# Designing a nanobody against an XRE family regulator

The starting design is a nanobody (VHH) modelled with all three CDR loops against an XRE family transcriptional regulator from Selenomonadaceae, whose sequence here may represent one domain. Every structure and outcome below is computed rather than measured, so all statements about binding are predictions.

Target sequence: MINVNKLKGKIVENGLSVADVAKAIGIGTASLYRKMNGKDETMYVKDAYAIGQLLHLTTEEMNAIFLPLISQI

Starting nanobody: QVQLQESGGGLVQPGGSLRLSCAASGSLDLVLLTGWYRQTPGNQRELVATIFLFLGIQYADSLKGRFTISRENAENTVYLQMNSLKPEDTAIYYCKYVEVDDDNELITYWGQGTQVTVSS

Predicted starting complex, target first:
Amino acid sequence: MINVNKLKGKIVENGLSVADVAKAIGIGTASLYRKMNGKDETMYVKDAYAIGQLLHLTTEEMNAIFLPLISQI
Amino acid sequence: QVQLQESGGGLVQPGGSLRLSCAASGSLDLVLLTGWYRQTPGNQRELVATIFLFLGIQYADSLKGRFTISRENAENTVYLQMNSLKPEDTAIYYCKYVEVDDDNELITYWGQGTQVTVSS
């Protein structure tokens, strides 16, 4: 399970909405919500990478938000 | 069809240095991990150093300070600088790439290996 609260915080810091992020990475808003909440859909490594690039996340921030994805690899 | 080519191995005196290179031919998708492993006869491959997308660089504890991993993205090449070499570093060194595709599936590539021999 990713750190949803940290991710939402970074989205807000960038002046974006979840819908803005979903559009930027090429998926539906509902799909991004489902991926973020860890129900019914998996957050893919490429989704996490695209979000990180969009939000200009550092390696430390990527780790803090997306560390649980690493255990699935 | 990605192929990995290791180079830079050979025979060296104790205390010497070698720089290993591993070039990936072909197009890689998102590279999740790249790094170096080594193997002696009768043993499993052991970690030397990796660059991992979300965790950064990791070294085997016993090798910290002597070995440095680096990556040149423009040439899809990973390097291992090995300093202060000891006879126990004698092994076949393998490079590894792991890519992740659009279906979140991992594809692992190994090189054919390059021999490093540290002799007295």
């Amino acid at each position: 399970m990713i750190n949803v609260n940290k991710l939402k915080g970074k989205i807000v810091e960038n002046g974006l909405s979840v819908a803005d992020v979903a559009k930027a990475i090429g998926i539906g808003t509902a799909s991004l919500y489902r991926k973020m909440n860890g129900k019914d859909e998996t957050m893919y490594v490429k989704d996490a990478y695209a979000i990180g690039q969009l939000l200009h996340l550092t390696t430390e921030e990527m780790n803090a938000i997306f560390l649980p994805l690493i255990s699935q690899i | 069809q990605v192929q990995l080519q290791e180079s830079g191995g050979g025979l060296v005196q104790p205390g010497g240095s070698l720089r290993l290179s591993c070039a990936a031919s072909g197009s890689l998708d998102l590279v999740l991990l790249t790094g170096w492993y080594r193997q002696t006869p009768g043993n499993q491959r052991e970690l030397v150093a990796t660059i991992f997308l979300f965790l950064g660089i990791q070294y085997a504890d016993s090798l910290k300070g002597r070995f440095t991993i680096s990556r040149e993205n423009a040439e899809n090449t990973v390097y291992l600088q090995m300093n202060s070499l000891k006879p126990e570093d004698t092994a076949i060194y393998y490079c590894k790439y792991v890519e992740v595709d659009d279906d979140n599936e991992l594809i692992t590539y190994w090189g054919q290996g390059t021999q490093v021999t540290v002799s007295s």

Numbering is sequential along each chain, with no antibody scheme applied. In CDR1, Asp29 forms a salt bridge with target Lys46, Leu30 rests against target Lys46 and Tyr49, and Leu32 meets target Ile73. In CDR2, Leu53 lies against target Tyr49, Phe54 against target Val45, Ala48, Met62 and Ile70, and Leu55 against that same Ile70.

In CDR3, Val100 touches target Val45, Leu106 touches target Ile73, and Asp102 makes a second salt bridge with target Lys46. Asn104 leans on target Tyr44 and hydrogen-bonds to the backbone of target Val45.

Each variant is built from, and compared with, the best design so far.

## 1. Positions 29, 30 and 31

Q: What happens when CDR1 takes D29G, L30W and V31T?

A: The combination is computed to be unfavorable, and the nanobody can no longer be placed reliably. Glycine removes a charge partner of target Lys46, while tryptophan adds bulk where leucine met target Lys46 and Tyr49. Binder Val31 had no consistent contact. No single replacement can be blamed.

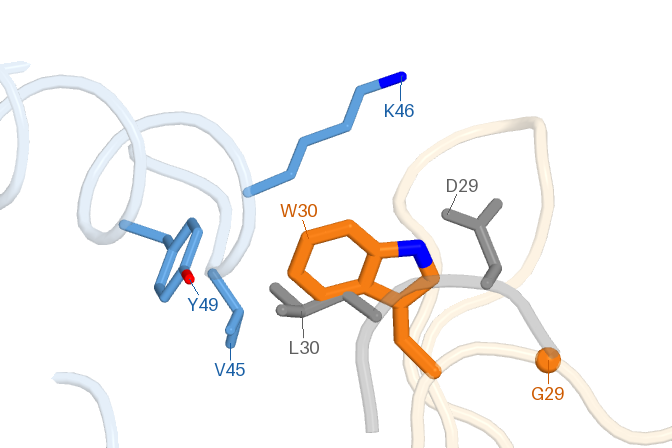
L30W and D29G near target Val45, Lys46 and Tyr49, with old side chains gray, new ones orange and target residues blue. Throughout, dashed lines are the polar contacts of just the one model drawn; some don't hold up in repeat predictions, and the text doesn't count them.

## 2. Position 102

Q: How does D102H in CDR3 fare?

A: It is computed to be unfavorable, leaving the binding arrangement uncertain. Aspartate paired with target Lys46, and a larger, mostly neutral histidine probably cannot stand in for that negative charge.

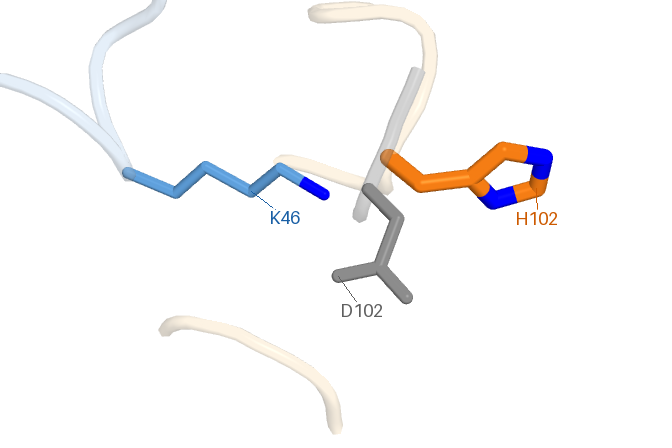
D102H beside target Lys46.

## 3. Position 104

Q: What does N104I do in CDR3?

A: The computed effect is unfavorable, with no dependable model of the complex. Asparagine both touched target Tyr44 and hydrogen-bonded to the backbone of target Val45. Isoleucine's side chain cannot make that bond, which may explain the loss.

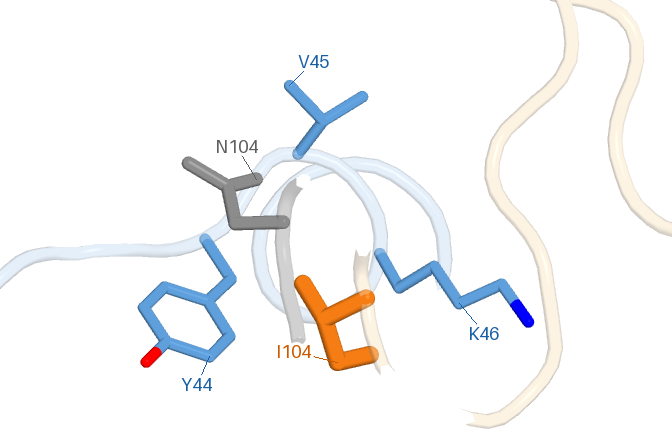
N104I, overlaid on the earlier design's pose, with target Tyr44, Val45 and Lys46.

## 4. Position 29

Q: What follows from D29S in CDR1?

A: This replacement is computed to be unfavorable, and the nanobody's position becomes unclear. Serine is polar but cannot form aspartate's salt bridge with target Lys46, suggesting that the starting design leans on that pairing.

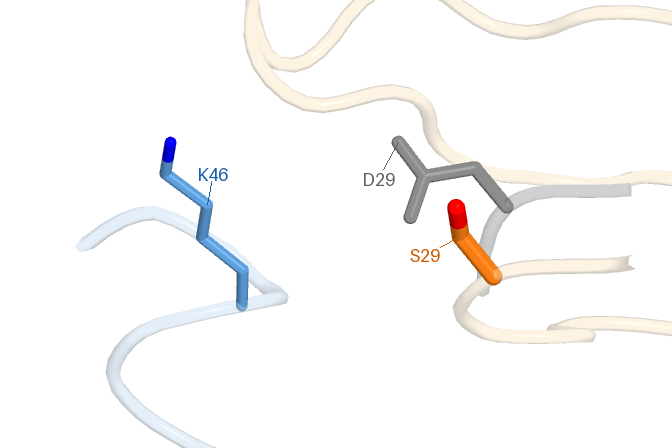
D29S beside target Lys46.

## 5. Position 52

Q: What is the effect of F52I in CDR2?

A: F52I is computed to be favorable and is carried forward. Neither side chain touches the target consistently, but nearby binder Phe54 gains contact with target Tyr49. The benefit seems indirect: a smaller hydrophobic residue may let the loop settle better.

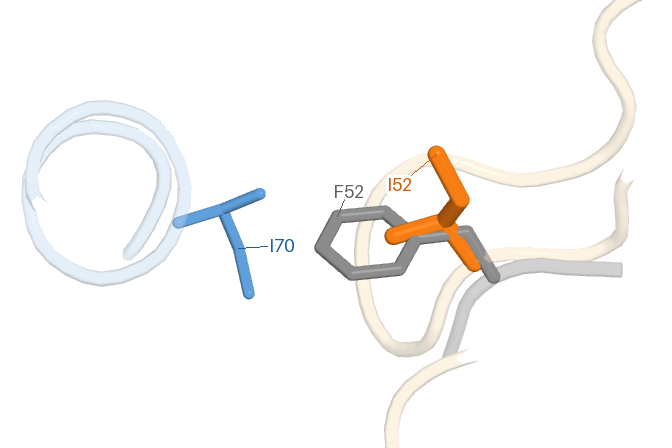
F52I near target Ile70.

## 6. Positions 52, 101 and 102

Q: How do I52Q in CDR2 and D101Y and D102G in CDR3 perform together?

A: They are computed to be strongly unfavorable, and no reliable placement emerges. Position 52 turns polar, and CDR3 loses two acids: Asp101, which grazed target Lys46, and Asp102, which formed a salt bridge with it. Lost charge attraction is plausible, though the three effects cannot be separated.

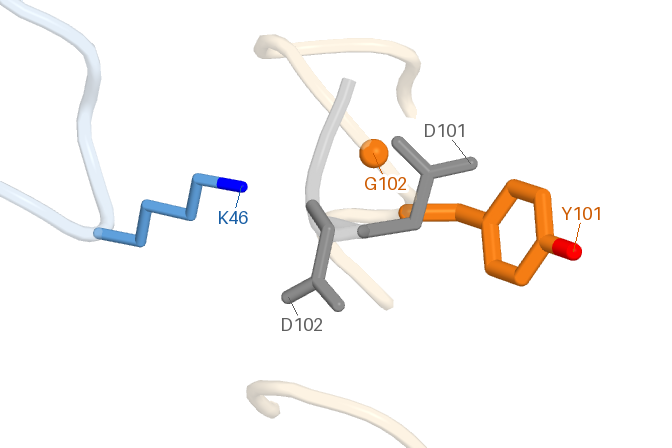
D102G and D101Y near target Lys46.

## 7. Position 54

Q: What comes of F54W in CDR2?

A: The result is computed to be favorable, and Trp54 joins Ile52 in the best design so far. Like the phenylalanine just before it, tryptophan contacts target Val45, Ala48, Tyr49, Met62, Phe66 and Ile70, and its backbone hydrogen-bonds to target Asn63. The larger ring probably fills this hydrophobic surface between helices more fully. Meanwhile, binder Leu32 gains target Ile70 and binder Leu53 loses target Tyr49.

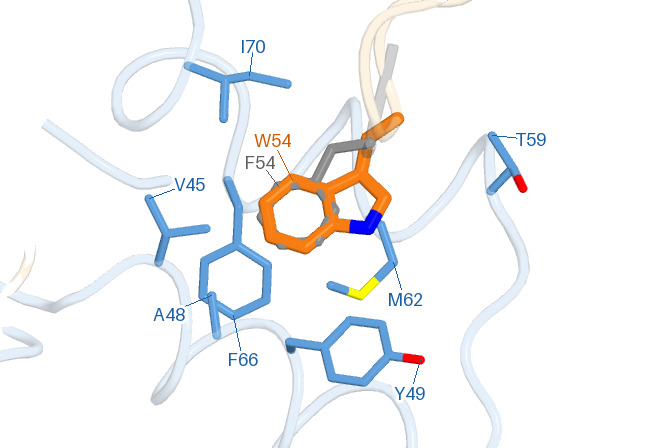
F54W among target Val45, Ala48, Tyr49, Thr59, Met62, Phe66 and Ile70.

## 8. Position 102

Q: How does CDR3 respond to D102S?

A: The replacement is computed to be unfavorable. The salt bridge with target Lys46 gives way to faint contact with target Tyr44 and Lys46, and a new contact between binder Leu30 and target Val45 does not compensate. Since both serine and histidine fall short, the negative charge probably matters.

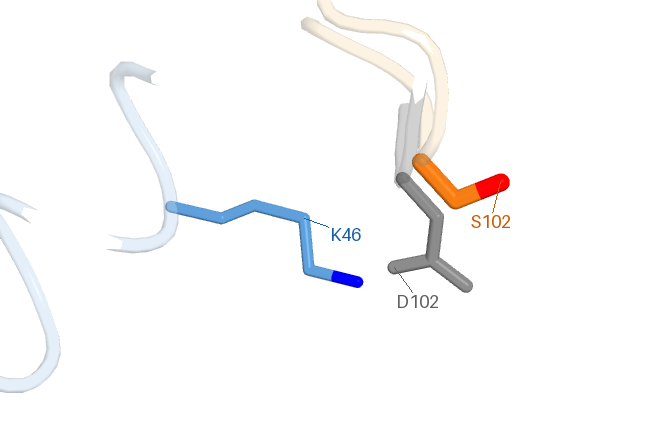
D102S beside target Lys46.

## 9. Position 101

Q: What does D101F in CDR3 change?

A: Its computed effect is strongly unfavorable, leaving no trustworthy bound arrangement. Aspartate only brushed target Lys46, so direct contacts do not explain the size of the loss. It may support the loop's shape or supply negative charge nearby, which would also fit the variant containing D101Y.

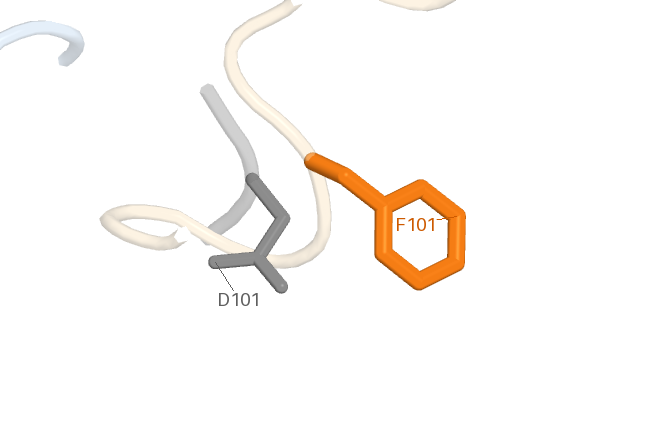
D101F, with no target residue close enough to be drawn.

## 10. Positions 55, 58 and 106

Q: What happens with L55G and Q58R in CDR2 plus L106Y in CDR3?

A: Together they are computed to be strongly favorable, and all three are kept. Binder Leu106 had by now no consistent contact, whereas tyrosine lies against target Val45 and Ile73 and hydrogen-bonds to the backbone of target Leu69. A ring with a hydroxyl suits hydrophobic surface bordered by accessible backbone.

Binder Leu55 skimmed target Asn63, Leu67 and Ile70, and glycine merely skims target Thr59. Position 58 has no lasting contact either way. Elsewhere, binder Leu30 and Leu32 gain target Val45, and binder Leu33 gains target Ile73. Binder Asp29 loses its salt bridge, Leu30 loses target Tyr49, and Trp54 loses target Val45. Tyr106 is a plausible contributor, but its share is not isolated.

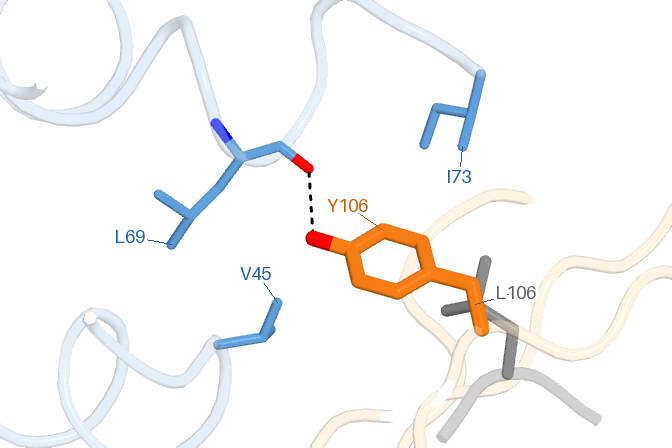
L106Y with target Val45, Leu69 and Ile73.

## 11. Position 30

Q: How does L30M in CDR1 compare?

A: It is computed to be about neutral and is not adopted. Methionine, similarly sized and hydrophobic, keeps leucine's contacts with target Val45 and Lys46. Binder Trp54 loses target Phe66 at no evident overall cost.

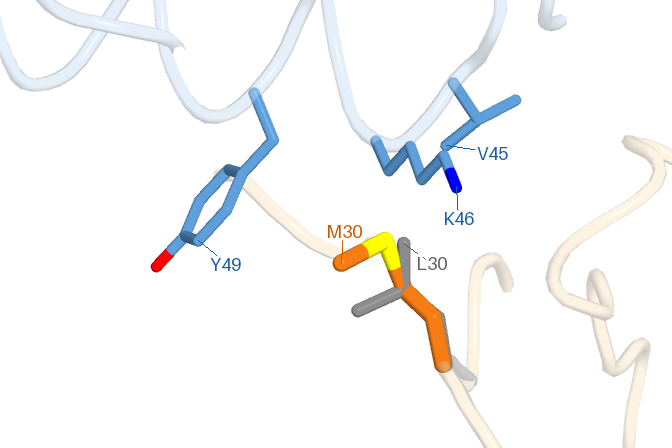
L30M near target Val45, Lys46 and Tyr49.

## 12. Position 52

Q: What does I52F do to CDR2 in this setting?

A: Restoring phenylalanine is computed to be strongly unfavorable. Isoleucine only grazed target Asn63 and Ile70, while the ring presses against target Ile70 and Ile73, and binder Trp54 loses target Thr59. The extra bulk may disturb how the loop sits, consistent with the earlier gain from F52I. More direct contact need not mean a better design.

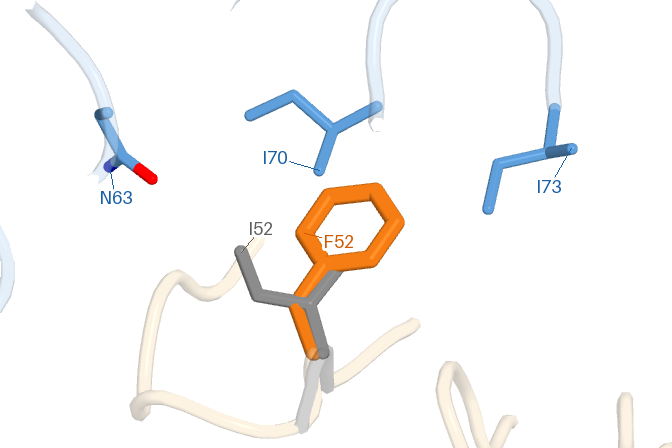
I52F near target Asn63, Ile70 and Ile73.

## 13. Positions 30, 98 and 103

Q: What results from L30M in CDR1 with V98I and D103E in CDR3?

A: The computed outcome is essentially unchanged, and none is retained. Each conservative replacement keeps its partners: position 30 meets target Val45 and Lys46, position 98 meets target Ile73, and position 103 brushes target Tyr44. As with L30M alone, binder Trp54 loses target Phe66.

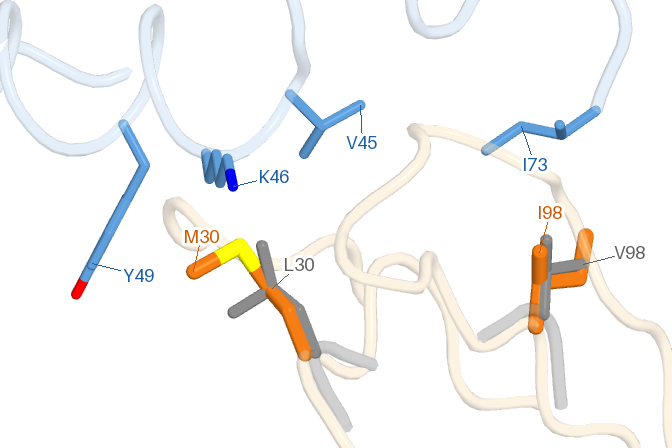
L30M and V98I with target Val45, Lys46, Tyr49 and Ile73.

## 14. Positions 53, 105 and 106

Q: How do L53F in CDR2 and E105R and Y106L in CDR3 fare?

A: This set is computed to be strongly unfavorable. Leucine at 106 keeps target Ile73 but gives up target Val45 and the hydrogen bond to target Leu69. Position 53, by now touching target Tyr49 again, adds target Val45 as phenylalanine. Position 105 reverses charge with no persistent contact before or after.

Binder Asp29 regains its salt bridge, but Leu30 loses target Val45, and the backbone of binder Asp102 loses a hydrogen bond to target Lys46. The result fits a role for Tyr106 without proving it.

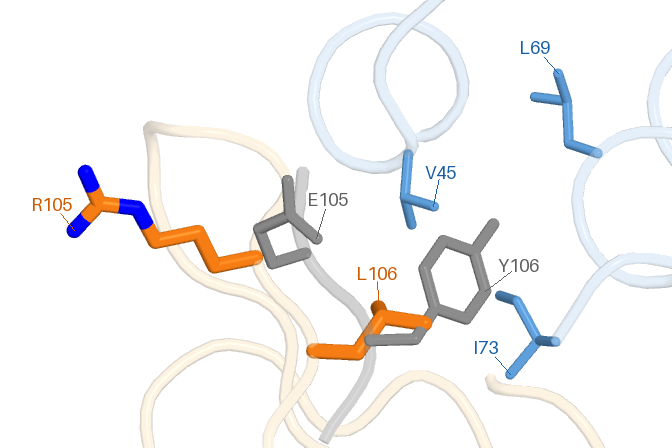
Y106L and E105R with target Val45, Leu69 and Ile73.

## 15. Positions 33, 53 and 102

Q: What about L33V in CDR1, L53V in CDR2 and D102W in CDR3?

A: Strongly unfavorable is the computed verdict, with the docking left unresolved. The valines shorten side chains that reached target Ile73 and Tyr49, respectively. Tryptophan replaces a small acid whose backbone bonded to target Lys46. Any of these could contribute.

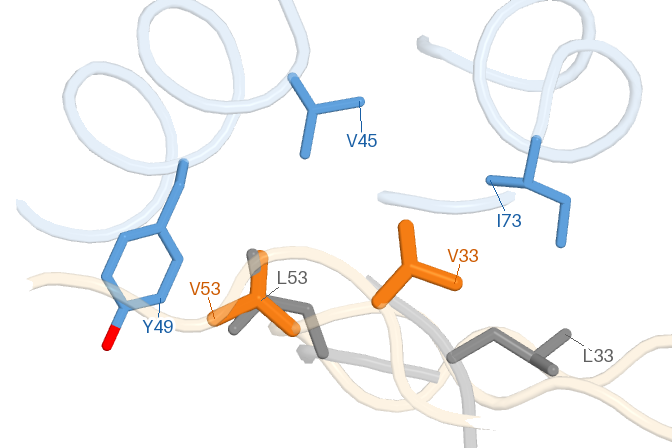
L53V and L33V with target Val45, Tyr49 and Ile73.

## 16. Position 33

Q: What is the effect of L33I in CDR1?

A: It is computed to be unfavorable. Isoleucine still touches target Ile73, but binder Leu30 loses target Val45, Leu32 loses target Ile73, and Trp54 loses target Thr59. Branching next to the backbone, a feature shared with valine, may shift the neighboring residues.

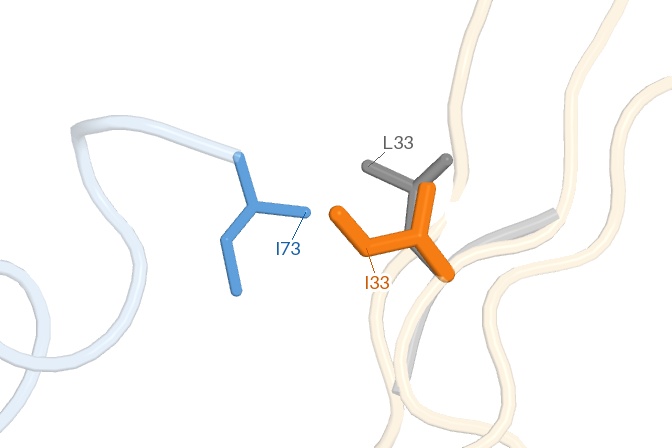
L33I beside target Ile73.

## 17. Positions 53, 103 and 104

Q: What follows from L53T in CDR2 with D103V and N104Q in CDR3?

A: The trio is computed to be strongly unfavorable, and the complex cannot be modelled with certainty. Threonine offers target Tyr49 less hydrophobic surface, and valine removes an acid that brushed target Tyr44. Glutamine keeps asparagine's amide but extends it, possibly spoiling the bond to the backbone of target Val45. Their individual effects are unknown.

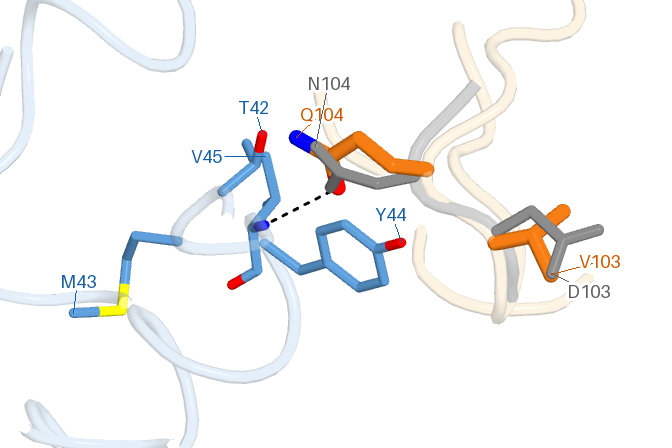
N104Q and D103V near target Thr42, Met43, Tyr44 and Val45.

## 18. Position 103

Q: How does D103P in CDR3 perform?

A: Proline is computed to be unfavorable. It makes fuller contact with target Tyr44 than aspartate did, and binder Asn104 gains a hydrogen bond to the backbone of target Met43. However, binder Asp102 loses its backbone bond to target Lys46. Proline's rigidity or the missing charge may outweigh the gains.

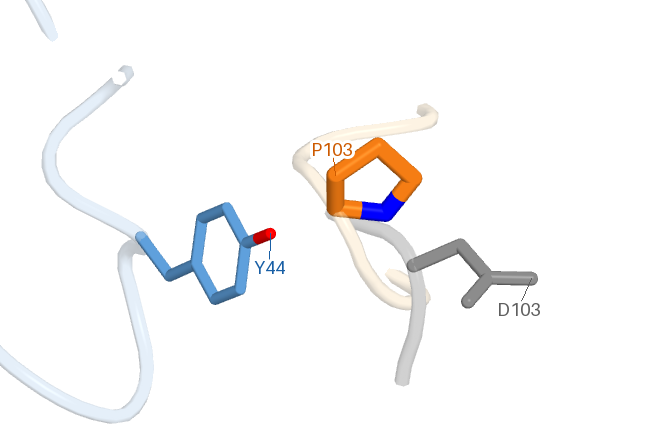
D103P beside target Tyr44.

## The resulting design

The overall best is variant 10, carrying F52I, F54W, L55G, Q58R and L106Y. It is computed to be strongly favorable relative to the start, and its interface is predicted with confidence.

Final nanobody: QVQLQESGGGLVQPGGSLRLSCAASGSLDLVLLTGWYRQTPGNQRELVATIILWGGIRYADSLKGRFTISRENAENTVYLQMNSLKPEDTAIYYCKYVEVDDDNEYITYWGQGTQVTVSS

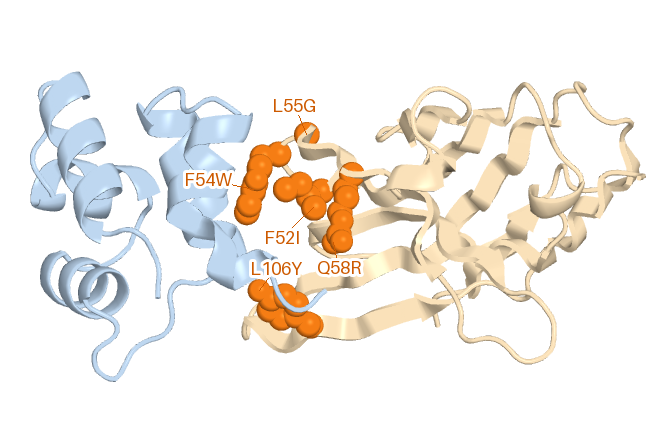
The whole final complex, with the target pale blue, the binder pale orange and side chains that differ from the start as orange spheres.

## What this target wants from a binder

The predictions favor broad hydrophobic coverage secured by a few hydrogen bonds. Binder position 54 suits a large aromatic residue: tryptophan ends up against target Thr59, Met62, Phe66 and Ile70, with hydrogen bonds to Thr59 and Asn63. Tyrosine at 106, though never tested alone, spans target Val45 and Ile73 and bonds to the backbone of target Leu69.

Around these, binder Leu30, Leu32 and Val100 cover target Val45, binder Leu32, Leu33 and Val98 cover target Ile73, and binder Leu53 meets target Tyr49. Methionine appears tolerated at 30, while 33 prefers leucine to isoleucine and 52 prefers isoleucine to phenylalanine.

Near target Tyr44 and Lys46, the predictions favor keeping CDR3's small polar residues: Asp101, Asp102 and Asn104, the last bonding to the backbone of target Val45. Binder Asp29 seems useful early, although the final design does without its salt bridge. They argue against aromatic residues at 52 or 101, losing the acid at 102, proline at 103 and a purely hydrophobic side chain at 104.